Mutations in a nanobody against an AIG2-like gamma-glutamyl cyclotransferase

The target was an AIG2-like gamma-glutamyl cyclotransferase from Gammaproteobacteria.

Target sequence: MDWYFAYGSNMNPARMQARGLMVLEAMPGCLPGYSLCFNKRAMDRAPGRAYANIRHARQDQVEGVLYRLQDAGEIAKLDHFEGTPIYYSRECLPVMTAHGVQAAWVYIANPAFREEGLLPSKDYLAHLLAGRELLSEAYWSALAALPVHPD

Starting nanobody, numbered sequentially rather than by an antibody scheme: QVQLVETGGGLVQAGGSLRLSCAASGNIISITRMGWYRQAPGKQRELVAAISYRGRTEYADSVQGRFTISRDNAKNAVYLQMNSLTPEDTAVYFCNARIINLNVPEGTEDYWGQGTQVTVSS

The two are predicted to dock like this:
Amino acid sequence: MDWYFAYGSNMNPARMQARGLMVLEAMPGCLPGYSLCFNKRAMDRAPGRAYANIRHARQDQVEGVLYRLQDAGEIAKLDHFEGTPIYYSRECLPVMTAHGVQAAWVYIANPAFREEGLLPSKDYLAHLLAGRELLSEAYWSALAALPVHPD
Amino acid sequence: QVQLVETGGGLVQAGGSLRLSCAASGNIISITRMGWYRQAPGKQRELVAAISYRGRTEYADSVQGRFTISRDNAKNAVYLQMNSLTPEDTAVYFCNARIINLNVPEGTEDYWGQGTQVTVSS
Repeated sequence: MDWYFAYGSNMNPARMQARGLMVLEAMPGCLPGYSLCFNKRAMDRAPGRAYANIRHARQDQVEGVLYRLQDAGEIAKLDHFEGTPIYYSRECLPVMTAHGVQAAWVYIANPAFREEGLLPSKDYLAHLLAGRELLSEAYWSALAALPVHPD
Repeated sequence: QVQLVETGGGLVQAGGSLRLSCAASGNIISITRMGWYRQAPGKQRELVAAISYRGRTEYADSVQGRFTISRDNAKNAVYLQMNSLTPEDTAVYFCNARIINLNVPEGTEDYWGQGTQVTVSS
């Protein structure tokens, strides 16, 4: 499978480029039945900080960027940055697009590294906000209003 | 790569209207933003209007309320409706498309049309 759905910092194309990801296509995608949360412990930062995760939520959806990777092996580069299989695992989920439903890899935080009450740092949230061109205005505005960790 | 072809420029009297069209071809699936920029002689190219893939619009202050940008994703085209034109709107208008390209710095790349002349006479 060569499709990947980004709902976190990889919505920022500059971050994907800096991480050496080779993609053929990028478009908006939506994952219904999930909500965005910030409950994955940021193991490379001071305590209290979180990275993005998703959780089941029947009446909600997660917006993001659906990438078509250069080939099926390309996802392994992301496994390194996501700390897979230790911190995140990837699942194959149906992502909705304007062109139909596309099965894609989605990273979900492993339960051992989830913690409630954490906040994203301002710099981390900025990566999600950089996805503005592919997000609905309502979704982007909700992200922009999120509380951030006070450094 | 993306190719952009503008149409609809020309000469119009002040107070008149024009509609610019721009058709995109090539690797159009990764276009995140399309828009119109303009450049008058001796001036820098400036944003006129832009529209995201999902329809979010942005306008220069000088054209707000007079110009309307729209996008037809099925035709891969962007349009600029220009009403209440004044001589200060005289410029070459360039179609722009921003595409995700992870082989370049910043992960995005801008493509430009050849430009179409708009001349507003008093």

All structures and binding effects described here were computed, and none was measured in an experiment.

R54→F, in the binder's CDR2, gave a much better predicted binder than the starting design. The arginine had lain against target P28, L134 and L135 and formed a salt bridge with E63. Phenylalanine gave up the bridge, kept the nonpolar contacts and reached target S136, while binder Y53 gained a backbone hydrogen bond with target E133. An aromatic ring plausibly suited this patch of proline and leucine. The variant became the parent.

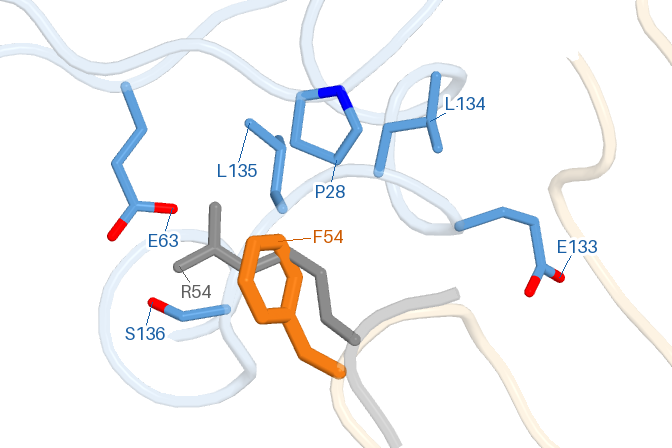
R54→F beside target P28, E63 and E133 to S136, with the old side chain gray, the new one orange and target residues blue. Each close-up shows one of several predicted models, with close polar atoms joined by dashes; a bond that most other predictions lack is treated as absent in the text.

With I29→Q + T32→P + L102→P, the modelled interface deteriorated sharply. In the parent, binder I29 had touched target E25, M27 and H99, binder T32 had met target L134, and binder L102 had covered target P13, M16, Q17, L21 and V23. The variant could not be placed reliably, so its contacts were unknown. Proline restricts the backbone and may have distorted CDR1 or CDR3, but no single mutation could be blamed.

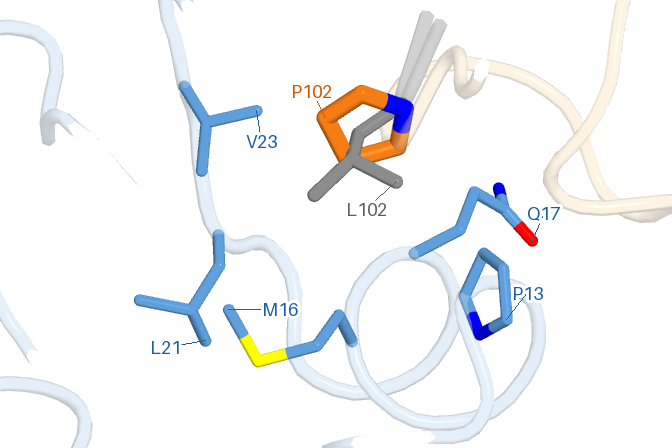
L102→P, with the variant laid onto the parent's pose, beside target P13, M16, Q17, L21 and V23.

S30→I + F54→R + L102→M was expected to enhance affinity greatly, and this variant became the parent. Binder S30 had hydrogen-bonded to the backbone of target A26, whereas isoleucine rested against both A26 and L134. Its neighbor I29 gained contacts with target V23, L24 and A26. The restored R54 recovered the salt bridge to target E63 and hydrogen-bonded to the backbone of L134. Binder M102 kept the leucine's partners except target L21, and binder I100 lost target A26. Broader nonpolar contact by CDR1 was a plausible source of the gain, although the mutations were not tested separately.

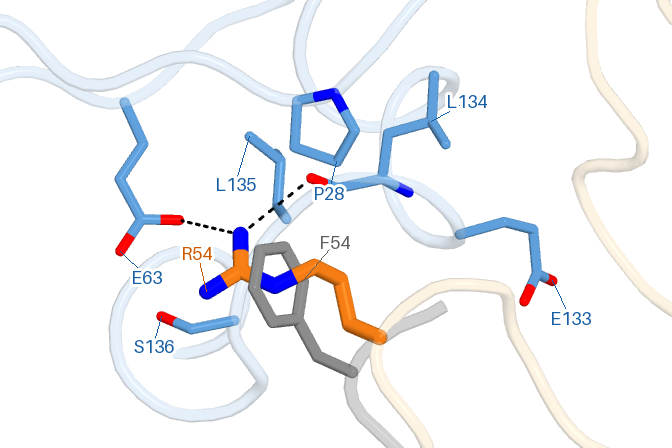
F54→R beside target P28, E63 and E133 to S136.

T32→V + Y53→I + I100→P made a far poorer predicted binder and was discarded. Each new side chain kept its predecessor's neighbors, but binder position 53 lost its backbone hydrogen bond with target E133. Binder R54 exchanged its salt bridge for hydrogen bonds to the backbone of target G29 and G64, and binder I29 and I30 lost target A26 and L134, respectively. The spread of these changes suggested that the loops had settled differently.

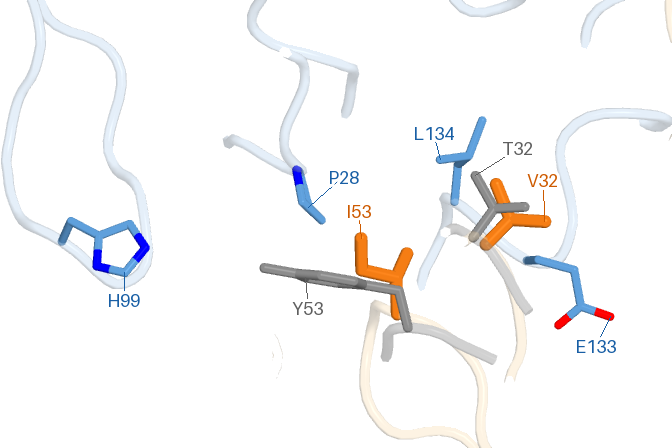
Y53→I + T32→V beside target P28, H99, E133 and L134.

S52→G left predicted binding about the same, and the parent was kept. Serine had rested on target E133, which glycine only grazed. Binder T32 and R33 lost their contacts in that region, while binder R54 gained a backbone hydrogen bond with target E133 and binder M102 reached target L21. These gains and losses may have offset one another.

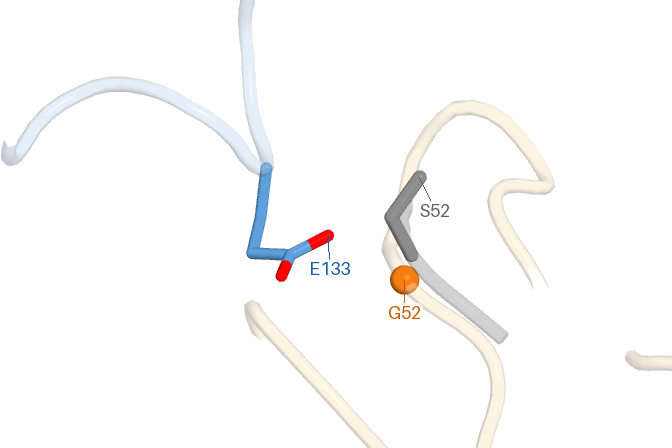
S52→G beside target E133.

I29→L was expected to reduce affinity substantially and was not adopted. Isoleucine had lain along target V23, L24, E25 and A26, and leucine kept all but A26. The two side chains are isomers, with isoleucine branching nearer the backbone, so the fit against this target strand probably depended on shape as well as hydrophobicity.

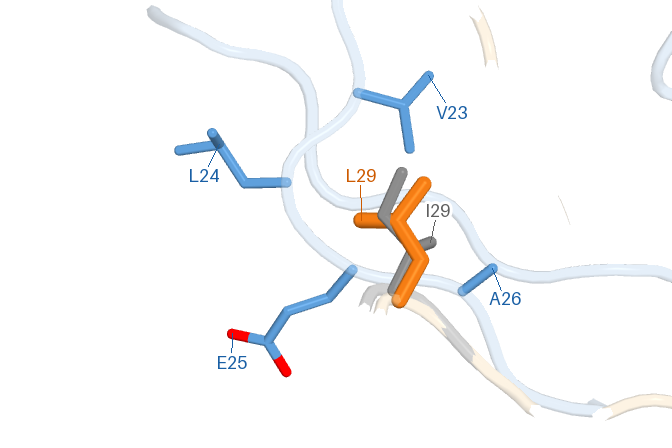
I29→L beside target V23, L24, E25 and A26.

After I30→V, the modelled interface was about as good as before, and the parent stayed. The shorter side chain held target A26 but no longer reached L134, while binder I29 gained a backbone hydrogen bond with target A26. Either the lost contact mattered little or the new bond compensated for it.

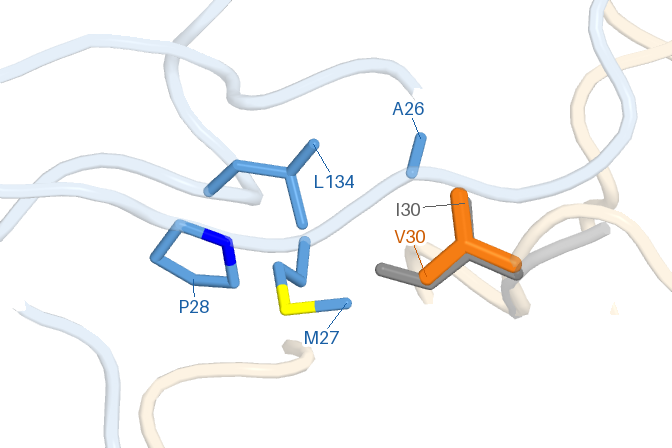
I30→V beside target A26, M27, P28 and L134.

R54→K made no appreciable difference to expected affinity, so arginine was retained. Lysine still lay against target P28, L134 and L135, but lacked the S136 contact, the E63 salt bridge and the hydrogen bond to L134. Together with the phenylalanine result, this suggested that covering the nonpolar patch mattered more than those polar links. Both arginine and lysine have long hydrocarbon stems that can provide such cover.

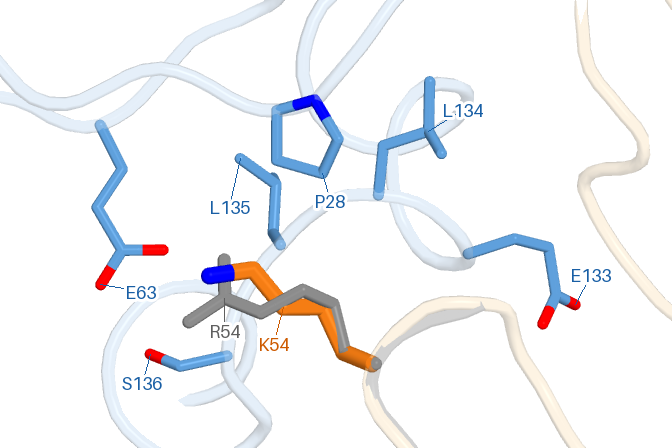
R54→K beside target P28, E63 and E133 to S136.

T32→L + S52→A + V104→T yielded a predicted binder on a par with the parent, which it did not replace. Binder L32 still met target E133 and L134, binder A52 still met E133, and binder position 104 remained at the fringe of target Q17. Target E133 gained a backbone hydrogen bond with binder R54, but lost its contact with binder R33 and its salt bridge with binder R56. The interactions around this glutamate appeared able to rearrange at little cost.

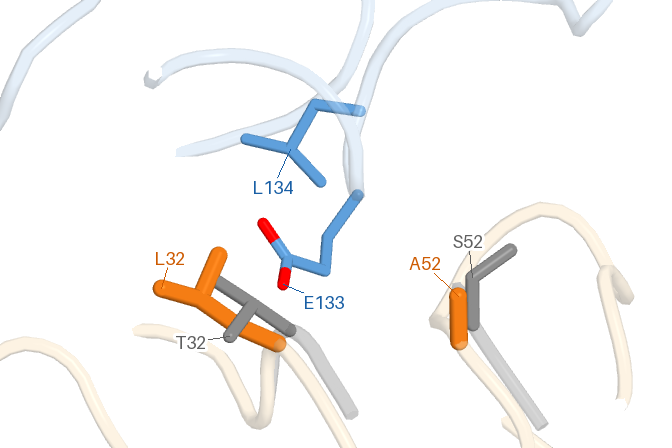
T32→L + S52→A beside target E133 and L134.

Y53→D produced a much poorer predicted binder and was dropped. Tyrosine had leaned on target P28 and L134 while its backbone bonded to that of E133. No dependable binding geometry emerged for the variant. Aspartate probably failed to cover the nonpolar surface, and its charge may have been unwelcome near target E133.

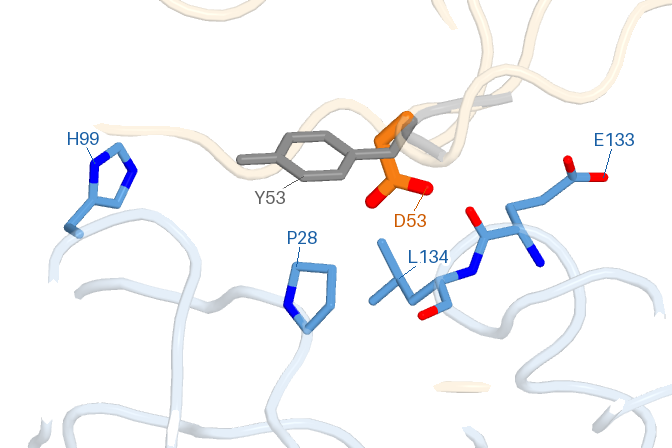
Y53→D, with the variant laid onto the parent's pose, beside target P28, H99, E133 and L134.

P105→I, in the binder's CDR3, left expected affinity essentially unchanged and was not carried forward. Both residues merely brushed target A14 and Q17, consistent with a peripheral position where extra hydrophobic surface found little to bury.

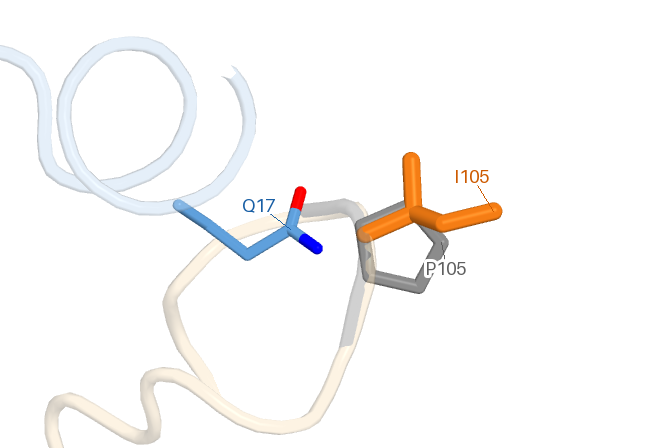
P105→I beside target Q17.

With R33→L + R54→L + I100→L, the modelled interface deteriorated, and the parent stood. Binder positions 33 and 100 kept their respective contacts with target E133 and P13. Binder L54 stayed on target P28, L134 and L135 but lost S136 and the arginine's polar bonds, and binder I29 lost target A26. Lysine had shed the same interactions at position 54 without penalty, so those losses alone seemed an insufficient explanation, and the responsible mutation remained unidentified.

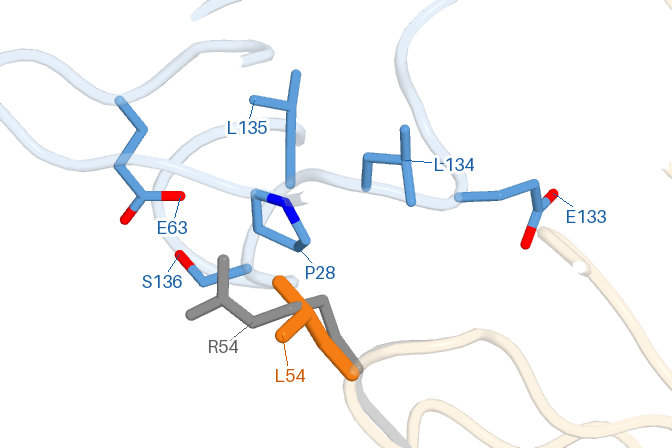
R54→L beside target P28, E63 and E133 to S136.

T32→I was neutral for predicted binding, and threonine was kept. Either residue contacted target E133 and L134, which suggested that the hydroxyl was dispensable and that a somewhat larger side chain had room.

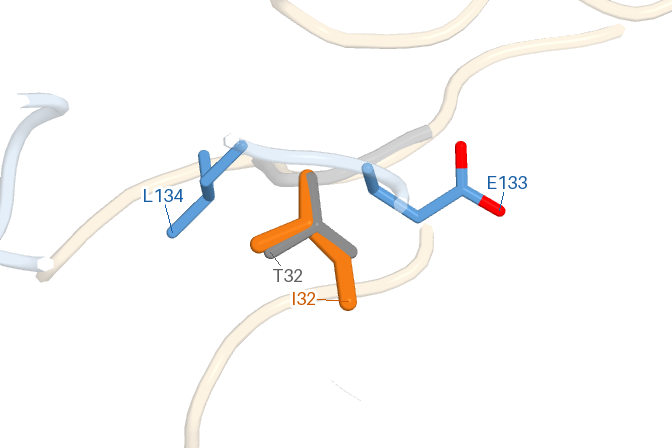
T32→I beside target E133 and L134.

E106→I was expected to reduce affinity greatly and was rejected. The parent's glutamate had only skimmed target P13 and A14. Isoleucine instead settled against target M16, Q17, V23 and Y67, largely the patch used by binder M102, which lost target P13. The new hydrophobic residue may have competed for that surface and drawn CDR3 into a less favorable arrangement.

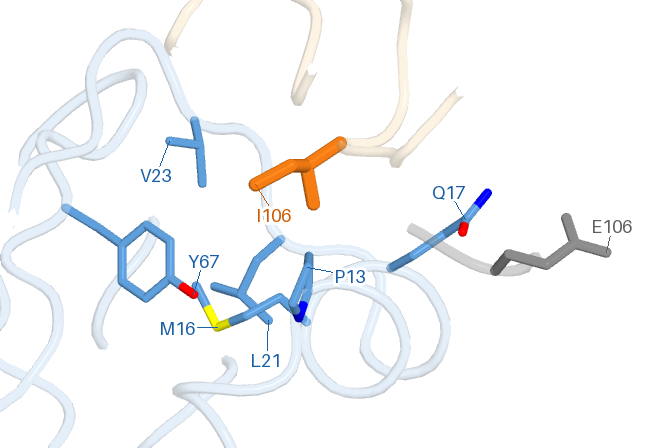
E106→I, with the parent laid onto the new pose, beside target P13, M16, Q17, L21, V23 and Y67.

G107→F gave a far poorer predicted binder and was set aside. Glycine had made only glancing contact with target P13, A14 and Q17, whereas phenylalanine pressed against them. Binder M102 gained target Y67, and binder N103 gained target M22 and a hydrogen bond to the backbone of V23. Elsewhere, binder I30, R54 and R56 lost target L134, P28 and R132, respectively. The bulky ring may have shifted the nanobody, adding CDR3 contacts at the expense of the other loops.

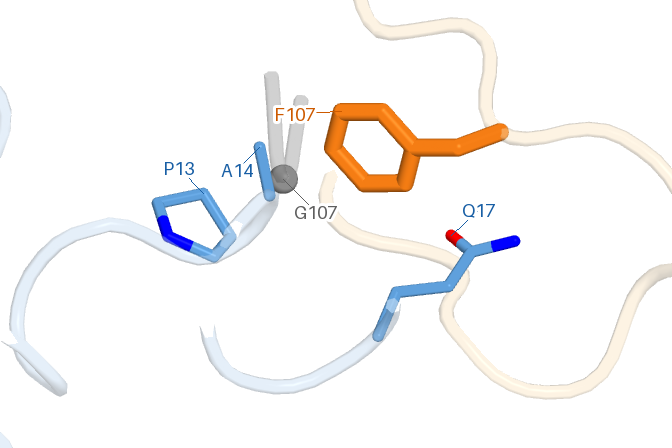
G107→F, with the parent laid onto the new pose, beside target P13, A14 and Q17.

The best design overall came from S30→I + F54→R + L102→M. Because position 54 had returned to arginine, it differed from the start only by S30→I + L102→M. It was a much better predicted binder than the starting nanobody, and its interface was modelled with confidence.

Final sequence: QVQLVETGGGLVQAGGSLRLSCAASGNIIIITRMGWYRQAPGKQRELVAAISYRGRTEYADSVQGRFTISRDNAKNAVYLQMNSLTPEDTAVYFCNARIINMNVPEGTEDYWGQGTQVTVSS

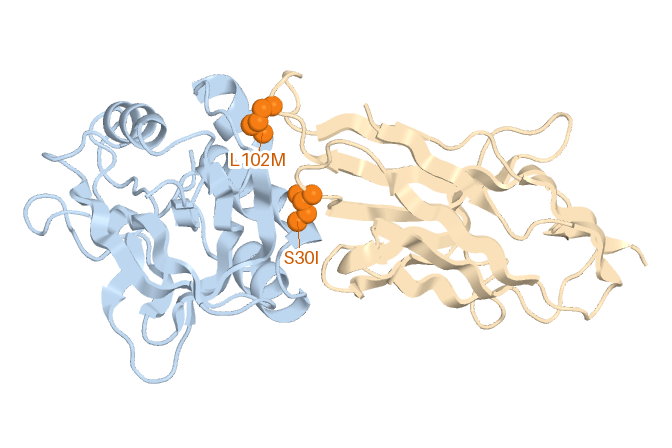
The whole final complex, with the target pale blue, the binder pale orange and the side chains from S30→I + L102→M as orange spheres.

The predictions favored a binder that fitted nonpolar side chains to three regions of the target. Along target V23 to A26, they preferred isoleucine to leucine at binder position 29 and accepted isoleucine or valine at 30. Around target P28, L134 and L135, they favored tyrosine at binder position 53 and a long or aromatic side chain at 54, where a salt bridge appeared optional. Over target P13, M16, Q17 and V23, the best design placed methionine at binder position 102, with binder I100 and T108 also meeting target P13, although methionine's advantage over leucine was never isolated.

Binder positions 32, 52, 104 and 105 tolerated some substitution without predicted benefit. The predictions disfavored aspartate at 53, the combinations that put proline into the loops, and the triple leucine variant. They also disfavored large hydrophobic residues at 106 and 107, where new contacts came with the loss of existing ones.